Side-chain replacements in a minibinder against an HK97 gp10 family phage protein

The target is an HK97 gp10 family phage protein: MNAKLKIDPSDLSKLKNKLDKLRRFESQSVSNELGKTGLEIVRIAKRSAPVAKEKGGTLRQSINSKKVGKSIQVEANANYAAYVEFGTGGNVTLDDMIALGIPSSYAKQFKGSKPGNMKAQPFFFGSARIGFKNLLNRLNDEMKKAIK

The starting minibinder is: MKSFKELKEEGGEFLYLVLYLEKNKKNPGDLDPKAVIIDDLEDVKEFLKELKKDKNYVAPPDGKIEIYAVDIDDPDSSEFDLLPIDEEDLEEVE

The predicted pose of the binder on its target:
């Protein structure tokens, strides 16, 4: 027996109302929720970004979010942003980077790099995943409210 | 655990996160990390197609750009997780 066969009329009406609320949430607020997520990723990334190598926080200031069509783009555009994220030379440790959520495929590219021997100080890709996960949590919370 | 194809065929609606590198416009020897959040499957496909044509795009050495999907139509919280997907997965649900 599938669950659909046991729904009485008043429960069906409640379910329809909940689905309508969810559809309206998706259509009305997705752009806003993406914008919020972009700003949250910027905030997390700025808190995670190192300052000791940067006079006046230039790396932190380079972290921004912008709307591109219906999409949200977040970037760090200081000259050395990727080298801070991945490190260079012998200081690239794949286990640490995997634990921090840095894409290992890119991290291998910087291992053995000539511009010195810089430890990875990840600030960006992990922050993006955290913000995206928080988007999931917010949508899940709204869906739970709509179903109750 | 269900695959992306299975979830999409069941009528799932997804948001996507794409993580990648581009050359810095002012100093092309430098790289910028980027994250893009996209709300539609066809827009992801178009974004990836255009990105690979972009001279500034830096492909990962293994060719696998990092993509996550989130199913936003599933009320079961145990299935609300970041789903890592490959580009091939995107093409199979067309």
């Amino acid at each position: 027996m599938n669950a659909k066969l046991k729904i009485d009329p008043s429960d069906l009406s409640k379910l329809k109302n909940k689905l309508d609320k969810l559809r309206r949430f998706e259509s009305q607020s997705v752009s806003n929720e993406l914008g919020k997520t972009g700003l949250e990723i910027v905030r997390i990334a700025k808190r995670s970004a190192p300052v000791a190598k940067e006079k006046g926080g230039t790396l932190r200031q380079s972290i921004n979010s912008k709307k591109v069509g219906k999409s949200i783009q977040v970037e760090a555009n200081a000259n050395y942003a990727a080298y801070v994220e991945f490190g260079t030379g012998g200081n690239v440790t794949l286990d640490d980077m995997i634990a921090l959520g840095i894409p290992s495929s890119y991290a291998k590219q910087f291992k053995g790099s000539k511009p010195g021997n810089m430890k990875a100080q990840p600030f960006f890709f992990g922050s993006a995943r955290i913000g995206f996960k928080n988007l999931l949590n917010r949508l899940n919370d709204e869906m739970k409210k709509a179903i109750k | 655990m269900k695959s992306f194809k299975e979830l999409k065929e069941e009528g799932g609606e997804f948001l996507y996160l794409v993580l990648y590198l581009e050359k810095n416009k002012k100093n092309p020897g430098d790289l910028d990390p980027k994250a893009v959040i996209i709300d539609d499957l066809e827009d992801v496909k178009e974004f990836l197609k255009e990105l690979k044509k972009d001279k500034n795009y830096v492909a990962p050495p293994d060719g696998k750009i990092e993509i996550y999907a989130v199913d936003i139509d599933d009320p079961d919280s145990s299935e609300f997780d970041l789903l890592p997907i490959d580009e091939e997965d995107l093409e199979e649900v067309e």

Every structure and binding outcome described here is a computed prediction rather than a measurement.

Design 1. Problem: How would you describe the impact on binding of L to F at binder position 17, together with D to E at position 30? Solution: Negative, most likely. L17 lies against target R129 and F132, whereas F17 keeps only F132, so the rigid ring may fit less well. E30 meets target N79 as D30 does. The parent sequence, meaning the best design so far, remains the starting one.

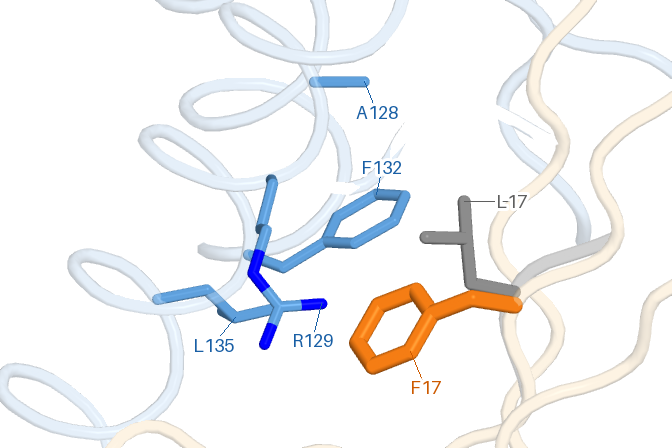
L to F at binder position 17, with the old side chain in gray, the new one in orange, and target A128, R129, F132 and L135 in blue. Here and below, any dashes link polar atoms that lie close in one sampled model; the text goes by what most predictions agree on, which may be fewer bonds.

Design 2. Problem: With L to Q at position 21 and V to G at position 70, should we expect to keep, gain or lose binding? Solution: We likely gain it. Q21 gives up leucine's contacts with target F86, F110 and F125, stays against Y106, and hydrogen-bonds to Q109, a natural partner for an amide. G70 largely withdraws from target F132 and L136. Neither replacement can be credited alone, and both enter the parent sequence.

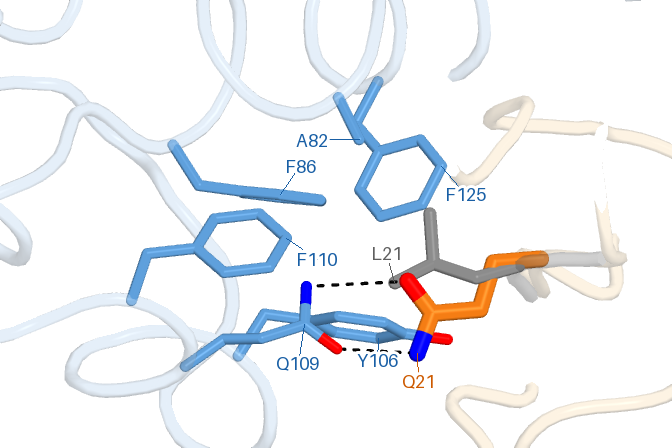
L to Q at binder position 21, with target F86, Y106, Q109, F110 and F125.

Design 3. Problem: Would I to T at position 38 and P to L at position 60 make the binder better? Solution: Probably not; it looks worse. T38 gains contact with target S71, but L60 leaves proline's partners, target S105 and Y106, for F125. Binder Q21 also loses its hydrogen bond. Removing proline may let the loop rearrange. The parent sequence stands.

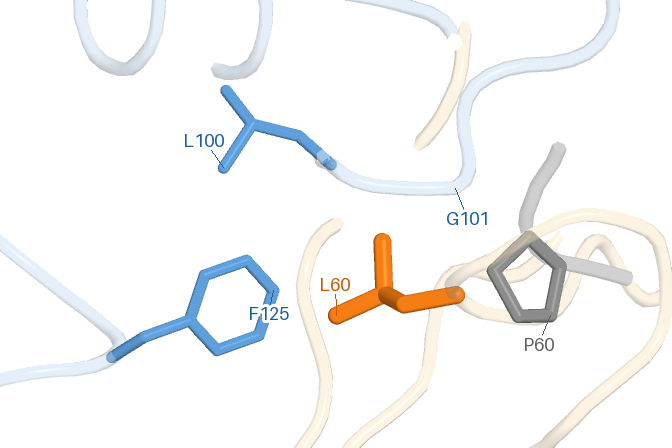
P to L at binder position 60, with target L100, G101 and F125 and the old binder laid onto the new pose.

Design 4. Problem: True or false: a design with N to L at position 27 and A to N at position 35 binds about as well as the parent sequence? Solution: False; it is predicted to bind worse. L27 settles against target N79. N35 keeps alanine's backbone hydrogen bond to target V74 and contact with F124, and adds A128. Placing an amide among nonpolar groups may cost more than these contacts return. Neither replacement is kept.

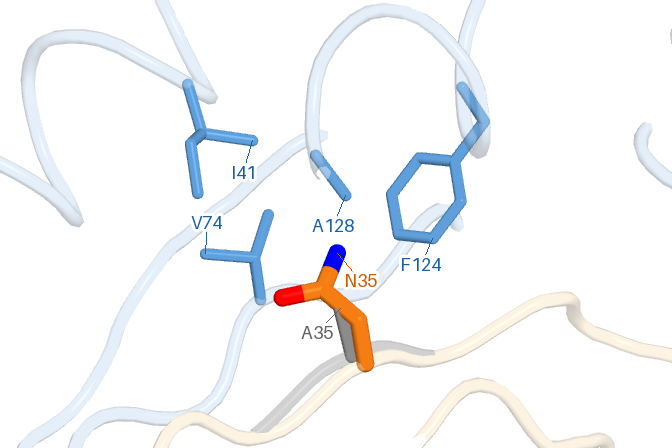
A to N at binder position 35, with target I41, V74, F124 and A128.

Design 5. Problem: What impact do I to V at position 38 and D to R at position 73 have on binding? Solution: Negligible, most likely. Valine, like isoleucine, only grazes target S71. Where D73 skims target N140 and M143, R73 makes a backbone hydrogen bond to the first and rests on the second, apparently to little benefit. The parent sequence is unchanged.

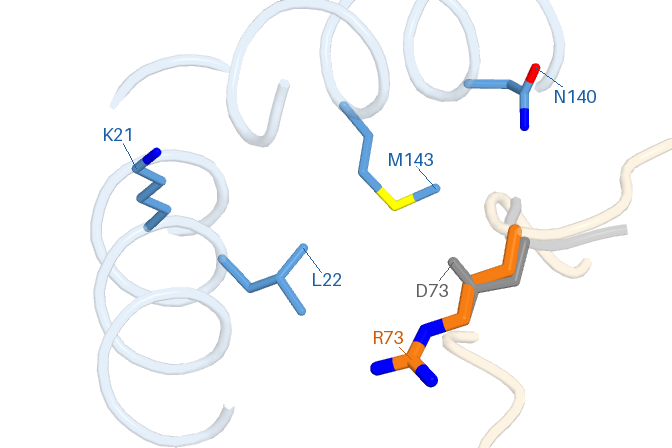
D to R at binder position 73, with target K21, L22, N140 and M143.

Design 6. Problem: Is binding kept, gained or lost with D to E at position 30, L to A at position 31 and I to D at position 37? Solution: Likely lost, by a large margin, and no reliable bound arrangement emerges. In the parent sequence, which we retain, D30 hydrogen-bonds to target Y83, L31 touches target F110, and I37 nestles among target L34, I72, F132 and L135. A charge in that oily pocket is a plausible culprit, though the other replacements may contribute.

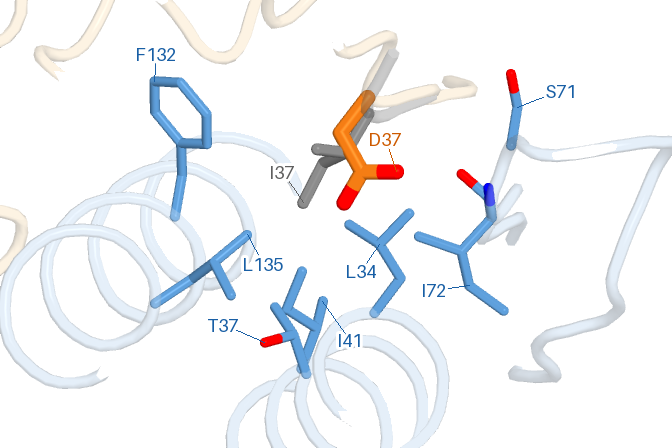
I to D at binder position 37, laid onto the earlier design's pose, with target L34, I72, F132 and L135.

Design 7. Problem: Would K to D at position 34, A to S at position 35 and L to Y at position 82 improve the binder? Solution: Probably not; it looks worse. Binder K34 forms a salt bridge with target E75, whereas D34 confronts it with a like charge. S35 brings a polar hydroxyl near target F124, despite an extra hydrogen bond to V74. Y82 keeps target R129 but loses F132 and K133. Any of these could hurt, and none is carried forward.

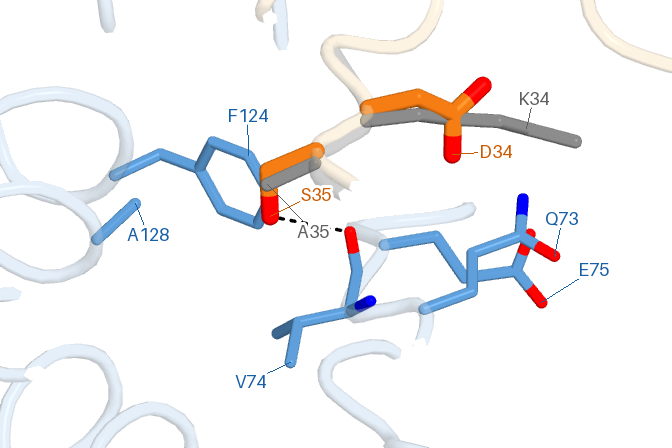
A to S at binder position 35 and K to D at position 34, with target V74, E75 and F124.

Design 8. Problem: True or false: L to Y at position 31 and I to H at position 37 leave binding about equal to that of the parent sequence? Solution: False; predicted binding is far worse. Y31 retains target F110 and adds Q109. H37 preserves the backbone pairing with target I72 and still touches F132, but loses the nonpolar contacts with L34, I72 and L135. A polar ring seems a poor filling for this pocket. Both replacements are dropped.

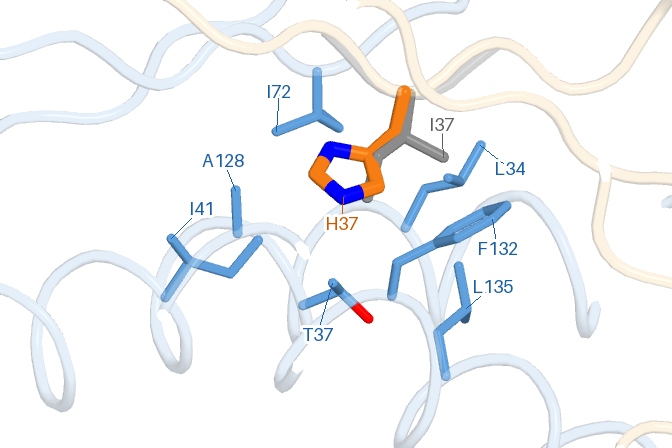
I to H at binder position 37, with target L34, I72, F132 and L135.

Design 9. Problem: How would you describe the impact of F to I at position 47, D to Y at position 62 and A to Q at position 69? Solution: Negative, most likely. Position 62 trades target S105 for L100, and binder Q21 loses contact with target Y106. Positions 47 and 69 have little or no target contact before or after, so the contacts single out no cause. We keep the parent sequence.

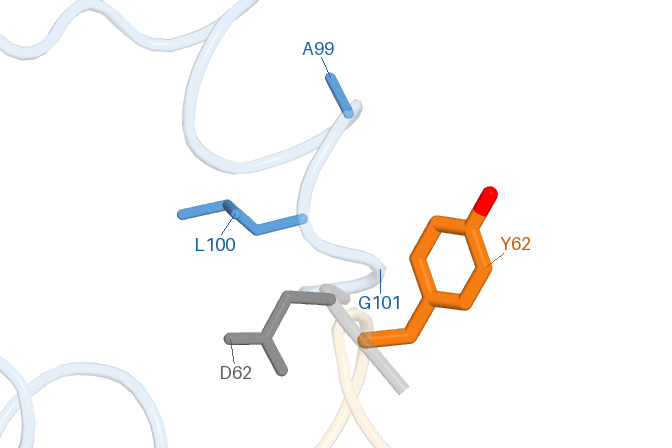
D to Y at binder position 62, with target A99, L100 and G101 and the old binder laid onto the new pose.

Design 10. Problem: Do you expect A to R at position 35, I to L at position 37 and D to E at position 73 to keep, gain or lose binding? Solution: A large loss is likely, and the binder cannot be placed with confidence. In the parent sequence, A35 sits against target F124 within a paired strand, where long, charged arginine may not fit. The changes at pocket-filling I37 and peripheral D73 are chemically milder. All are discarded.

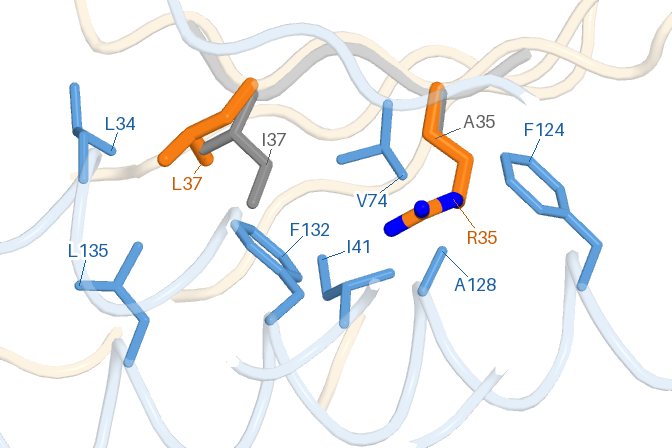
I to L at binder position 37 and A to R at position 35, laid onto the earlier design's pose, with target L34, V74, F124 and F132.

Design 11. Problem: Would L to D at position 19 and P to I at position 75 make the binder better? Solution: Probably not; it looks unchanged. D19 keeps leucine's contact with target F125 and adds P103 and a backbone hydrogen bond to Y106, while I75 loses proline's contact with target N140. Gains and losses may cancel, or both sites may be tolerant. The parent sequence stays.

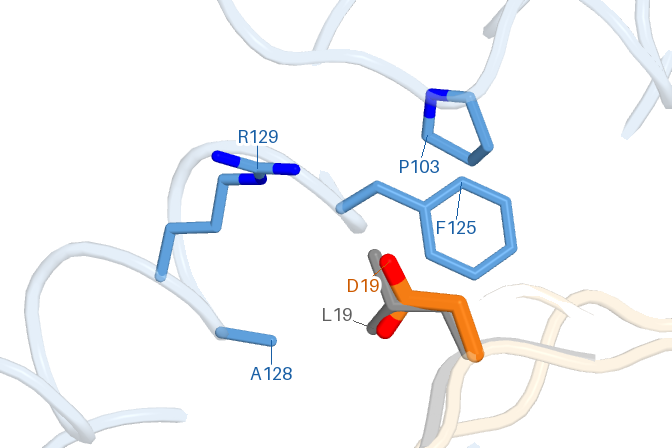
L to D at binder position 19, with target P103, F125, A128 and R129.

Design 12. Problem: True or false: a design with L to M at position 15 and I to M at position 72 binds about as well as the parent sequence? Solution: True, as modelled. M15 adds target L34 and L136 to leucine's F132, L135 and L139. M72 keeps target L139 but loses M143. Flexible, nonpolar methionine seems an adequate substitute without being an advantage, and neither replacement is adopted.

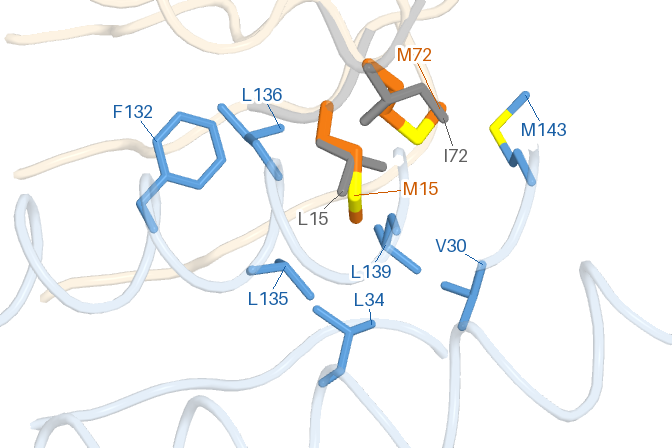
L to M at binder position 15 and I to M at position 72, with target L34, F132, L135, L136, L139 and M143.

Design 13. Problem: What is the impact on binding of P to L at position 33, F to V at position 80 and L to M at position 82? Solution: Positive, most likely. L33 retains proline's backbone hydrogen bond with target A76 and its contacts with A81, F124 and F125, and now reaches A82, E85, F86 and F123. It appears to fill this aromatic-rich hollow more completely. Where F80 only brushes target K133, V80 makes backbone hydrogen bonds to target K133 and N137 and leans on L136 and N140. M82 keeps leucine's partners. The credit cannot be divided, and all three join the parent sequence.

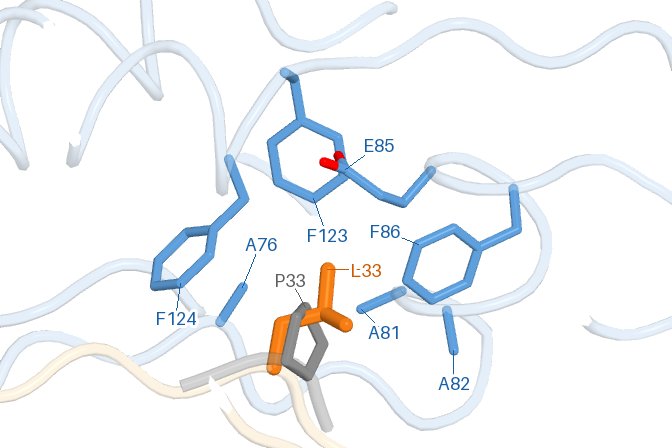
P to L at binder position 33, with target A76, A81, A82, E85, F86, F123 and F124.

Design 14. Problem: Is binding kept, gained or lost with I to L at position 37, I to K at position 72 and M to A at position 82? Solution: Likely kept. L37 holds target I72 and F132, exchanging L34 and L135 for T37. K72 retains target L139 and swaps L136 for V30, while A82 keeps only target F132. Leucine's acceptability here points toward arginine as the trouble in design 10, although the backgrounds differ. The parent sequence is unchanged.

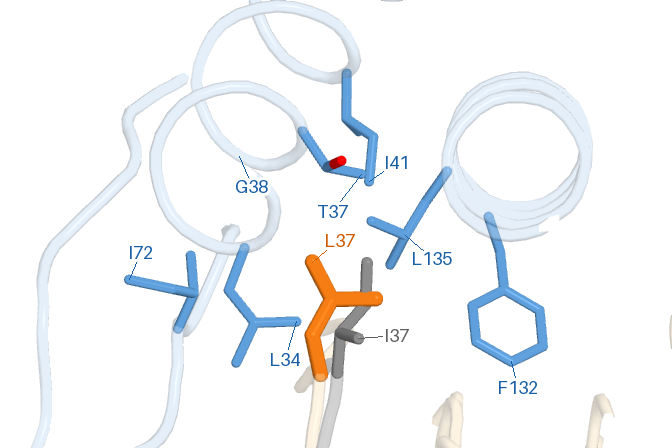
I to L at binder position 37, with target L34, T37, I72, F132 and L135.

Design 15. Problem: Would I to L at position 38 and D to V at position 81 improve the binder? Solution: Probably not; it looks unchanged. L38 makes fuller contact with target S71, and V81 forfeits aspartate's salt bridge to target K133, suggesting that this bridge is dispensable. Neither replacement is carried forward.

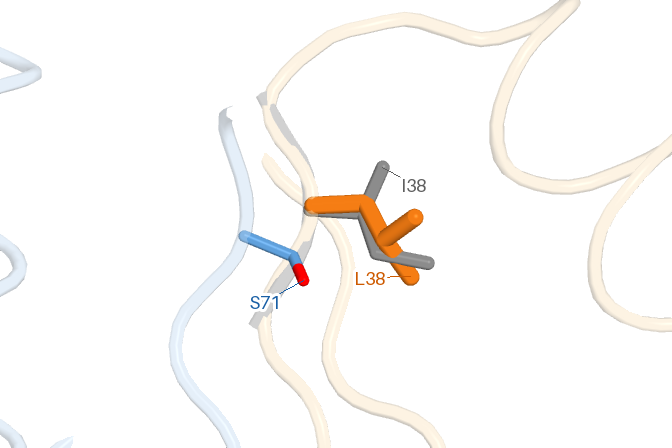
I to L at binder position 38, with target S71.

The best overall is design 13, which carries Q21, L33, G70, V80 and M82. Its interface is modelled with confidence, and it is predicted to bind far better than the starting minibinder.

Its sequence is: MKSFKELKEEGGEFLYLVLYQEKNKKNPGDLDLKAVIIDDLEDVKEFLKELKKDKNYVAPPDGKIEIYAGDIDDPDSSEVDMLPIDEEDLEEVE

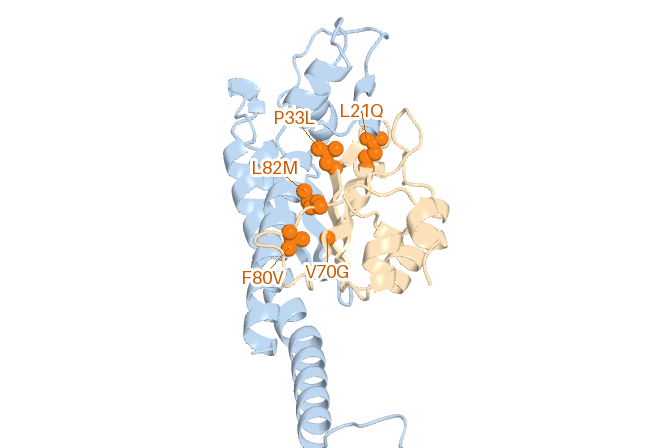
The final complex, with the target in pale blue, the binder in pale orange, and side chains that differ from the start as orange spheres.

What, then, does this target want? The predictions favor a binder strand whose positions 33, 35 and 37 pair, backbone to backbone, with target A76, V74 and I72. Their side chains do best nonpolar and sized to the site: leucine at 33 for the aromatic hollow, small alanine at 35, and isoleucine or leucine at 37. Lysine at 34 complements target E75.

Around that strand, the favored design lays nonpolar residues along the target helix bearing F132, with leucine at 15 and 17, though methionine also serves at 15. It offers glutamine at 21 to target Q109, proline at 60 to target S105 and Y106, and valine at 80 to target L136 and N140. Binder positions 19, 72, 75 and 81 appear more forgiving.

The predictions argue against charged or polar residues at 37, anything larger or more polar than alanine at 35, and an acid at 34. Since every design changes several positions together, these preferences are inferences, best supported at 35 and 37, where different designs agree.